Side-chain replacements in a minibinder for phosphinothricin acetyltransferase

The target is bacterial phosphinothricin acetyltransferase.

Target sequence: MHIRPVHISDAQAICDIYNHYVINTAISFEQHPVTAEDMARRITEISSQYPWLVAETDTGVVGYAYATGWRGRPAYRHTVESTIYLRADTLRGGIGKPLYTALLDELRARQFHAVVGCIALPNPASVAFHERCGFRKVAHFSEVGRKFEQWLDAGFWEVRL

Starting binder sequence: GVEDLTEEEKQEAMTAAYRRMYAFMASPDKEKAKKALGLNDNQLRALFMKVTMEQLANGEIKP

Structure prediction before any mutation:
């Protein structure tokens, strides 16, 4: 496994990973699959300001993780929101922690102060995973999302770098 | 073609194509196709999506 910065040519592989969660789960609040063109725009915009990493094996890209700004006002500029997705068939392959740790290390090297992850609830696997990576729960918002005709909670987990 | 679809039609076609692609990649047919075509997994996914989207846009298959 090799962890590296994203390349724009990864957009299709990243879409293929993400769209599984969009179509089949409530883990992403996105309702419709994202095109490779839209993903390429997200990669370009985000990676110009924040780290975006991929995990790659001999089968290709198997996961990705990136950061974005958390809130718009300047006082928040030292805090980012983190995102991580793994290809569904690799969830038990030991990919997640090295990838997320690499993102956190890069954010620390860039002198960010705090990282916030948003988790659609319930999701015990993601909660346990974030907590193994050093995050702690700091918020729970009831019924703030809607997908598949269901109201969904969102929780927030935080780690200090 | 795909460029002639409305945004709603593109969204429906993409959803159907991804459902088919995920099912195909989980089936024994994946390895047969990889060997026959000489493709890795990423290349096979990309080819499957391209062909399936064209077939959906042309009406050769339905969502």
């Amino acid at each position: 496994m090799h962890i590296r910065p994203v390349h724009i040519s990864d957009a299709q592989a990243i879409c293929d990973i993400y769209n599984h969660y969009v179509i089949n789960t409530a883990i992403s609040f996105e309702q419709h699959p994202v095109t490779a063109e839209d993903m390429a725009r997200r990669i370009t915009e985000i990676s110009s300001q924040y780290p975006w990493l991929v995990a790659e094996t001999d089968t290709g890209v198997v996961g990705y993780a990136y950061a974005t700004g958390w809130r718009g006002r300047p006082a928040y500029r030292h805090t980012v929101e983190s995102t991580i997705y793994l290809r569904a068939d690799t969830l038990r392959g030991g990919i997640g922690k090295p990838l997320y740790t690499a993102l956190l290390d890069e954010l620390r090297a860039r002198q960010f102060h705090a990282v916030v992850g948003c988790i659609a609830l319930p999701n015990p696997a993601s909660v346990a995973f974030h907590e193994r990576c050093g995050f702690r729960k700091v918020a729970h918002f009831s019924e703030v999302g809607r997908k598949f005709e269901q109201w969904l909670d969102a929780g927030f987990w935080e780690v200090r770098l | 073609g795909v460029e002639d679809l409305t945004e709603e039609e593109k969204q429906e076609a993409m959803t159907a194509a991804y459902r088919r692609m995920y099912a195909f990649m989980a089936s024994p047919d994946k390895e047969k196709a990889k060997k026959a075509l000489g493709l890795n997994d990423n290349q096979l996914r990309a080819l499957f999506m391209k062909v399936t989207m064209e077939q959906l846009a042309n009406g050769e298959i339905k969502p």

Every structure and binding effect described here is a computed prediction, not a measurement.

Step 1. The binder takes Y22H and R45K. Y22, in its first helix, hydrogen-bonds to the backbone of target D16 and H20 and packs against N19 and H20. R45, in its third helix, lies against target D16 and the like-charged R87. As a result of these replacements, much predicted affinity is lost. No reliable pose emerges. Histidine may be too short to stand in for tyrosine, though lysine could share the blame.

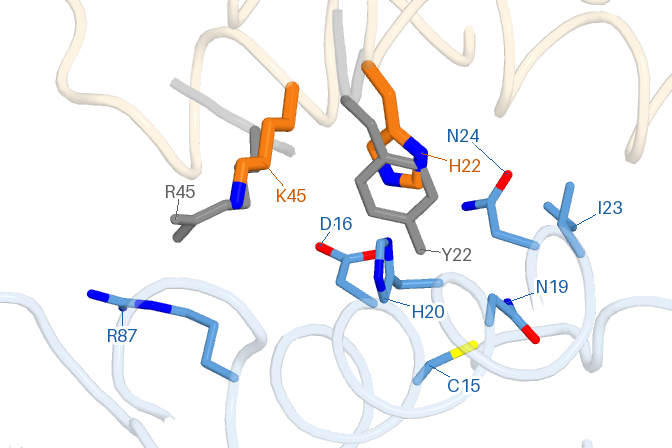
Y22H and R45K near target D16, H20 and R87, with old side chains gray, new ones orange and target residues blue. These views use one predicted model apiece and draw its polar contacts as dashes; a bond that most other predictions lack is treated as absent in the text.

Step 2. The starting design remains the parent sequence, the best so far, and receives Y18L, Y22W and R45Q. Binder Y18, also in the first helix, hydrogen-bonds to target Q12, D16 and N19 and packs against D16, N19, I23 and P33. The prediction flags this variant as probably far looser than the parent. Its placement is uncertain, plausibly because leucine cannot make those hydrogen bonds and tryptophan reshapes the neighboring contact.

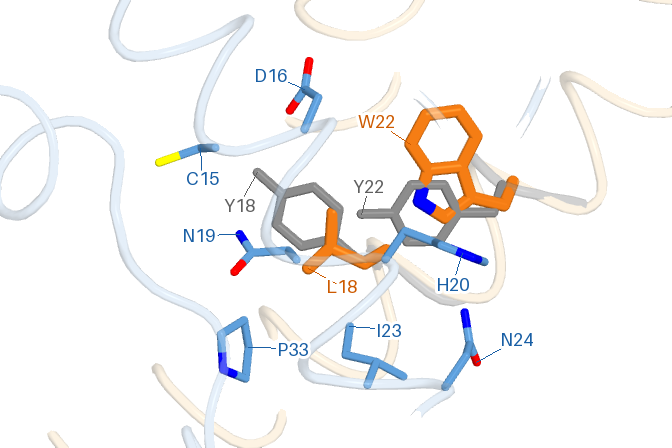
Y18L and Y22W overlaid on the parent pose, with target D16, N19, H20 and I23.

Step 3. The replacements are R19F, N42S and R45Q. Binder R19 only grazes target I23, while N42 and R45 both meet target R87, N42 through a hydrogen bond. The variant looks like a much worse binder in the model. It finds no dependable pose, and the few contacts at stake do not explain so large a drop.

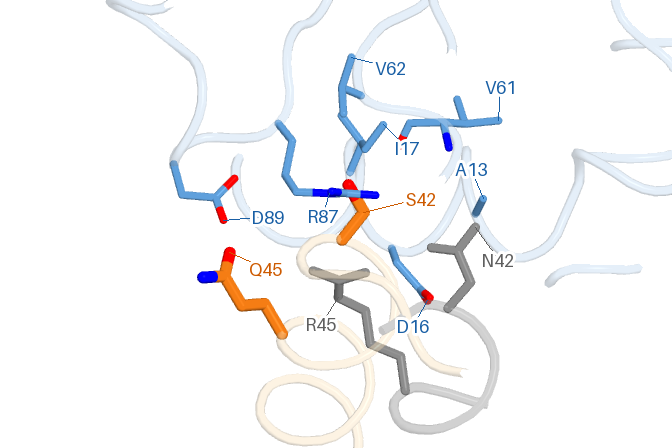
N42S and R45Q overlaid on the parent pose, with target D16, V61 and R87.

Step 4. N42H and R45Q change the same two binder neighbors of target R87, leaving R19 alone. Following these replacements, predicted binding is reduced. H42 rests against target A13, and Q45 just brushes D16. Losing the hydrogen bond to R87 and the packing on D16 may outweigh any relief from separating two positive charges.

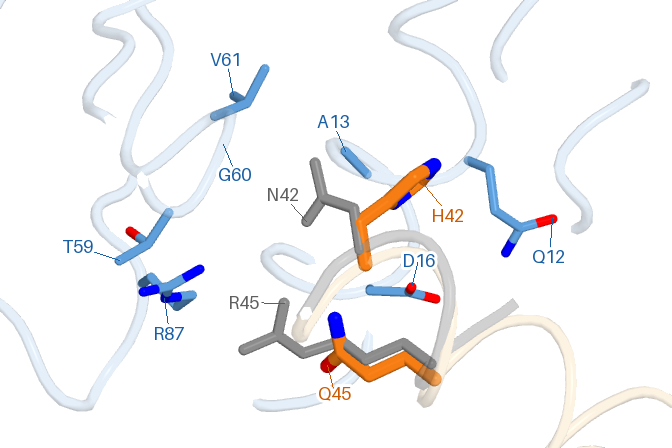
N42H and R45Q with target A13, D16 and R87.

Step 5. Next come Q11M, Y18S and R19E. In the binder's first helix, Q11 packs against target H32, Y18 bonds to Q12, D16 and N19, and R19 skims I23. The modeled complex suggests that the combination greatly loosens binding. No clear pose remains. Serine keeps a hydroxyl but lacks tyrosine's ring and reach, a likely cost that cannot be separated from the other replacements.

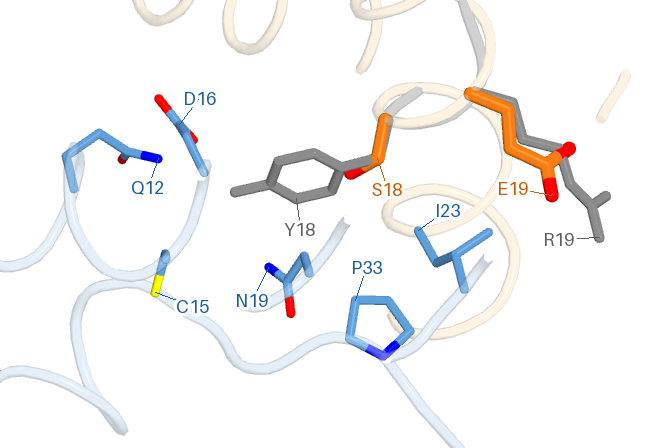
Y18S and R19E overlaid on the parent pose, with target Q12, D16, N19 and I23.

Step 6. Q11M and R19E return, now with Y22R, which replaces the binder ring lying against target N19 and H20. As a result, predicted affinity falls sharply. The model cannot place the binder with confidence. Flexible arginine may substitute poorly for a flat ring, but the pair shared with step 5 is also suspect.

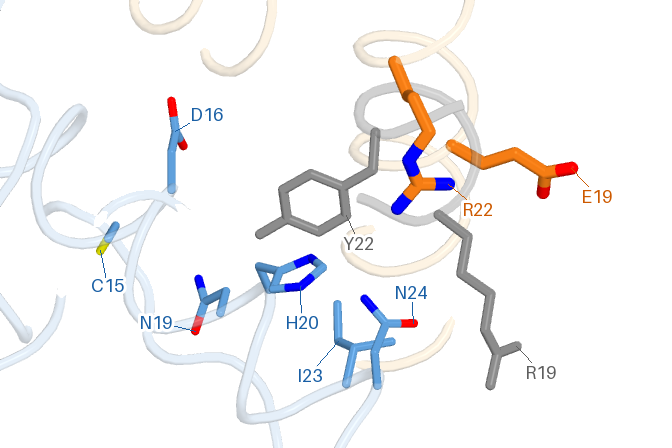
Y22R and R19E with target D16, N19, H20 and I23.

Step 7. Q11P and M21S replace binder residues that pack against target H32 and D16, respectively. The prediction flags the pair as probably looser than the parent sequence. P11 still touches H32, but S21 makes no lasting contact. Binder N40 and D41 reach target T59, and D41 forms a salt bridge with R87, while the bonds from Y18 to Q12 and N42 to R87 disappear. Proline may strain the helix, and serine is probably too small to cover D16.

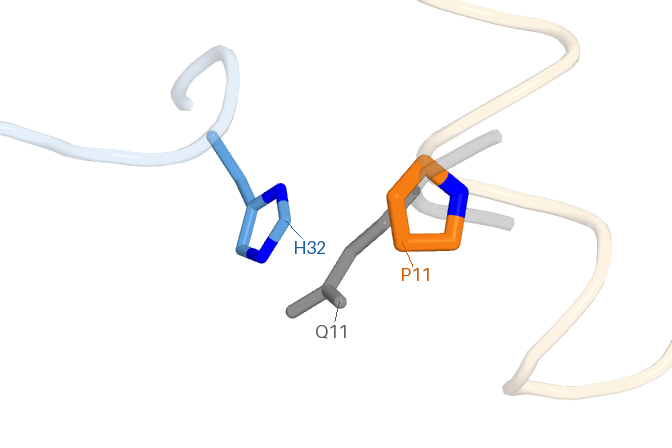
Q11P beside target H32.

Step 8. The binder receives Y22E, N42D and R45L, altering its contacts with target D16, H20 and R87. The variant looks like a far worse binder by prediction. It has no trustworthy pose. An aspartate might suit R87, but the three replacements make the binder more negative near target D16, which could be repulsive, and they remove the Y22 ring.

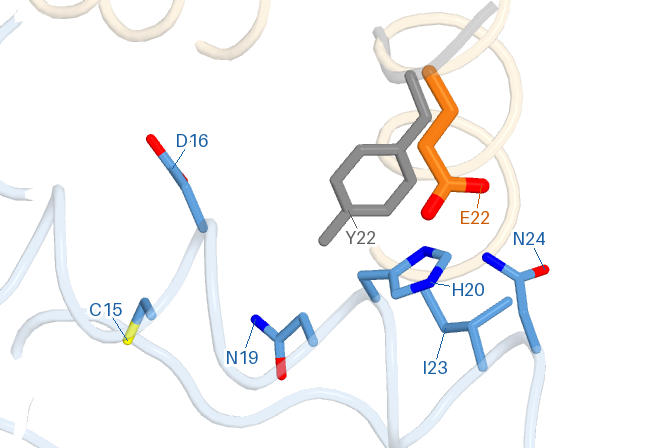
Y22E overlaid on the parent pose, with target D16, N19 and H20.

Step 9. Y22S and R45Q shorten the binder side chains that lie against target H20 and R87, respectively. Following this, modeled binding is reduced. S22 hydrogen-bonds to target H20 and N24, while Q45 only skims D16 and R87. Binder N40 and D41 gain contact with target T59, but Y18 loses its bond to Q12 and N42 its bond to R87. Serine's hydroxyl may preserve some anchoring without making up for the ring's packing.

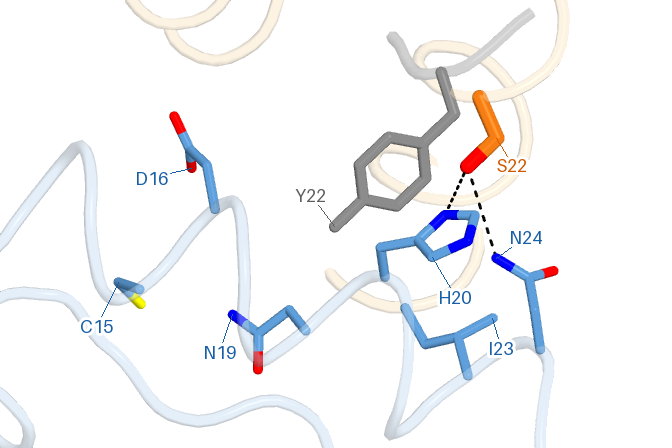
Y22S with target N19, H20 and N24.

Step 10. The replacements are M14L and D29E. Binder M14, in the first helix, packs against the target loop at P33 and T35, while D29, in the second, has no steady partner. The modeled complex suggests that the pair tightens binding, and it becomes the parent sequence. L14 keeps both contacts, and E29 stays clear of the target. Binder D41 now packs against target T59, and N42 forms a backbone hydrogen bond with T59 and touches G60, although Y18 leaves P33. Less flexible leucine may seat the binder better, but neither replacement is tested alone.

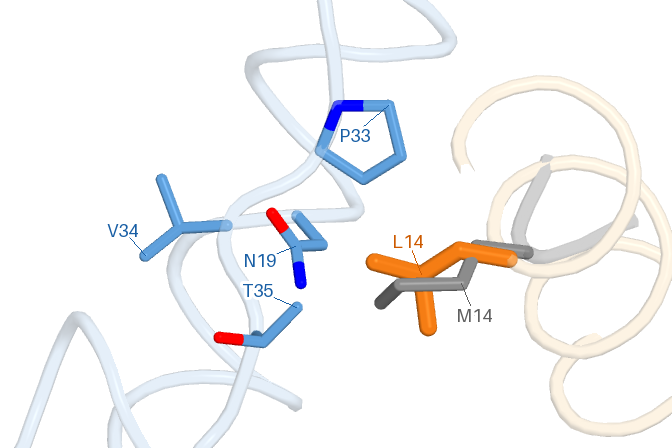
M14L with target P33, V34 and T35.

Step 11. The new parent takes L14S, Y18V and R45P, at binder positions touching target P33 and T35, the helix around N19, and R87, respectively. As a result, a great deal of predicted affinity is lost. No convincing pose is found. Serine and valine probably give up packing and hydrogen bonds, while proline may disrupt the third helix.

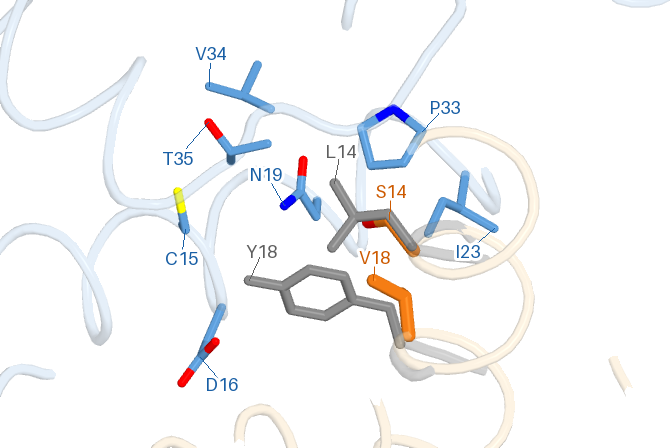
L14S and Y18V overlaid on the parent pose, with target D16, N19, P33 and T35.

Step 12. L14V and D41E replace the binder residues packed against target P33 and T35 and against T59, respectively. The model flags this pair as probably looser than the parent. V14 reaches only P33, and E41 gives up T59 and sits near target D89. Valine appears too short to span the loop, while the longer glutamate likely meets charge repulsion.

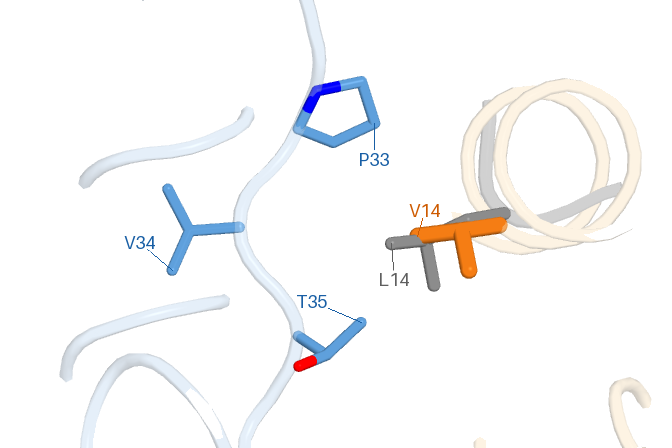
L14V with target P33 and T35.

Step 13. D41S, N42S and R45A all fall in the binder's third helix. D41 packs against target T59, N42 bonds to T59 and R87 and touches G60, and R45 lies against D16 and R87. The variant looks like a better binder in the prediction and becomes the parent sequence. Both serines form backbone-to-backbone hydrogen bonds with target T59, S42 also bonds to the V61 backbone, and A45 only grazes D16. Small residues may let the helix settle against this loop while removing the positive charge beside R87, though the credit belongs to the set.

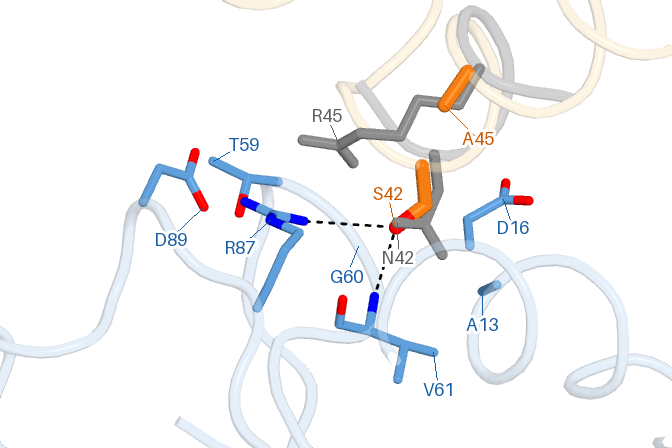
N42S and R45A with target D16, T59, V61 and R87.

Step 14. This parent receives Y18Q, Y22W and S41N. The binder's tyrosines bond to the target helix around D16, and S41 sits against target T59. Following these replacements, predicted binding is greatly reduced. The pose is unresolved. Glutamine can hydrogen-bond but lacks a ring, and the larger tryptophan and asparagine may fit poorly.

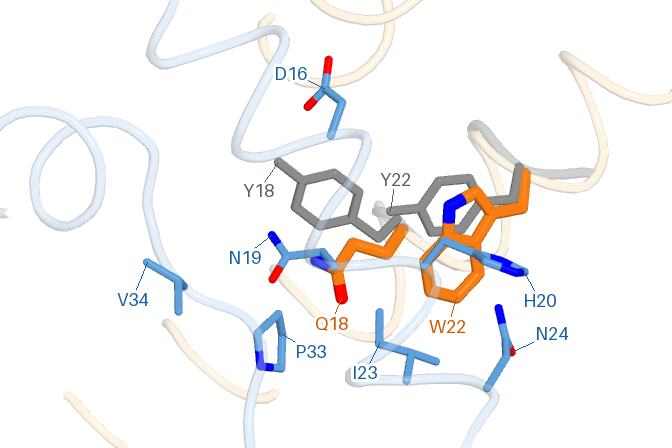
Y18Q and Y22W overlaid on the parent pose, with target D16, N19, H20 and I23.

Step 15. The replacements are Q11A, Y18W and A45R. Binder Q11 touches target H32, Y18 bonds to Q12, D16 and N19, and A45 skims D16. The modeled complex suggests much looser binding. No stable placement emerges. Tryptophan is aromatic but probably cannot reproduce tyrosine's hydrogen bonds, and the restored arginine may again repel target R87.

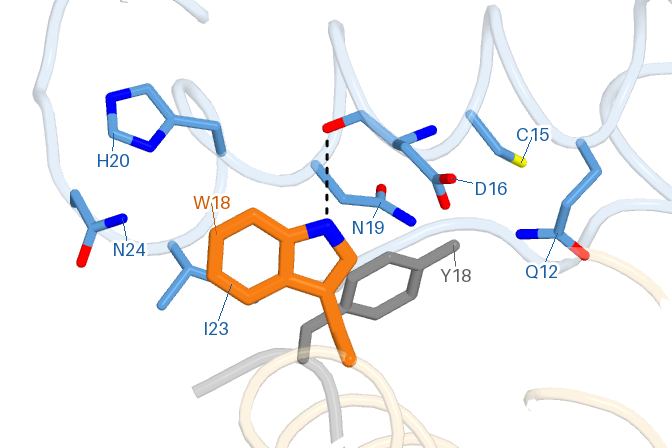
Y18W with target Q12, D16, N19 and I23.

Step 16. K30H, S42H and M49S come together. Binder K30 lightly touches target D89, M49 grazes Q12 and D16, and S42 bonds to the backbone at T59 and V61. As a result, predicted affinity drops steeply. The model gives no reliable pose. Histidine may be too bulky for the target loop, echoing step 4, and losing methionine could also weaken the binder's own packing.

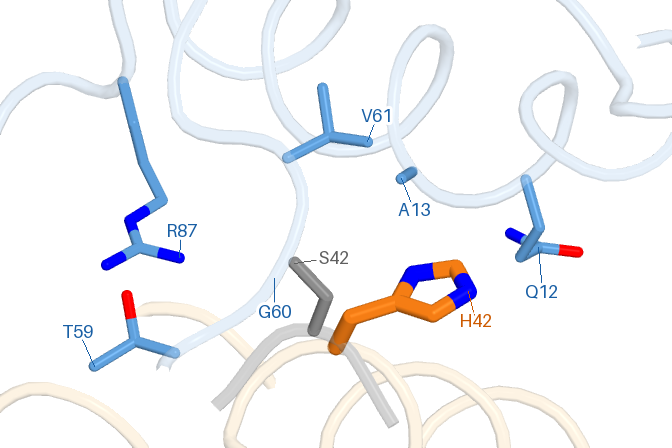
S42H with target T59, G60 and V61.

Step 17. Y18F and Y22F keep the binder's rings but remove the hydroxyls facing the target helix at Q12, D16, N19 and H20. The prediction flags the pair as probably far looser than the parent. The binder cannot be confidently positioned. Because so little else changes, at least one hydroxyl appears crucial, though this step cannot say which.

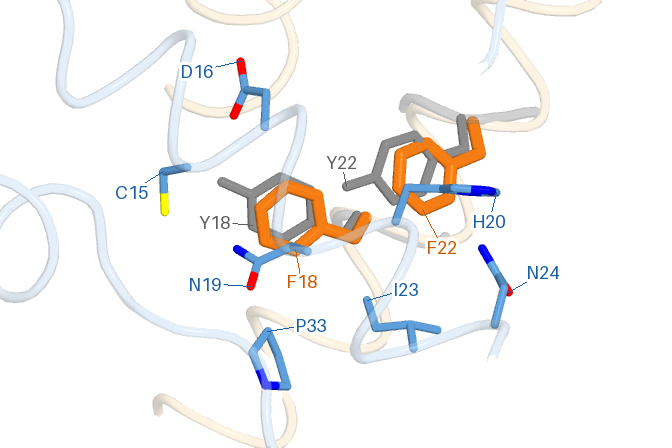
Y18F and Y22F overlaid on the parent pose, with target D16, N19 and H20.

The best design overall comes from step 13 and carries M14L, D29E, D41S, N42S and R45A. It has a confidently modeled interface and is predicted to bind far better than the starting design.

Final binder sequence: GVEDLTEEEKQEALTAAYRRMYAFMASPEKEKAKKALGLNSSQLAALFMKVTMEQLANGEIKP

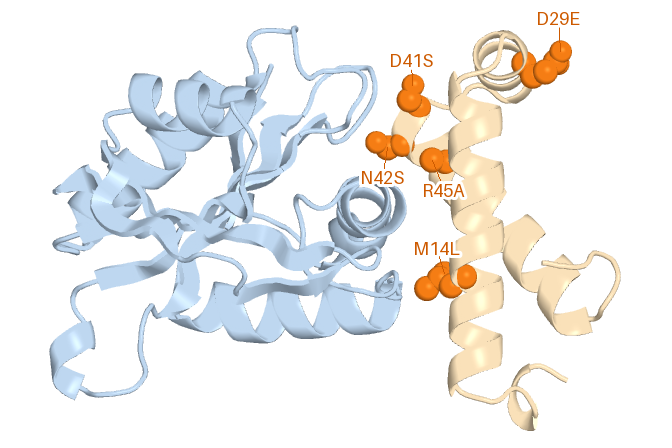
The final complex, with the target pale blue, the binder pale orange and side chains that differ from the start as orange spheres.

The predictions favor tyrosines at binder positions 18 and 22, combining ring packing with hydrogen bonds along the target helix from Q12 to I23. Every variant lacking either fares worse, although none changes just one residue. Around them, the favored design keeps M21 against target D16, Q11 against H32, T15 against P33, and a leucine at 14 long enough to reach both P33 and T35.

At the target's T59 to V61 loop, the predictions favor small serines at binder positions 41 and 42, making backbone hydrogen bonds beside the packing from N40, together with alanine at 45. They argue against bulk at 42, a long acidic side chain near target D89, prolines in the contacting helices and, more tentatively, positive charge beside target R87.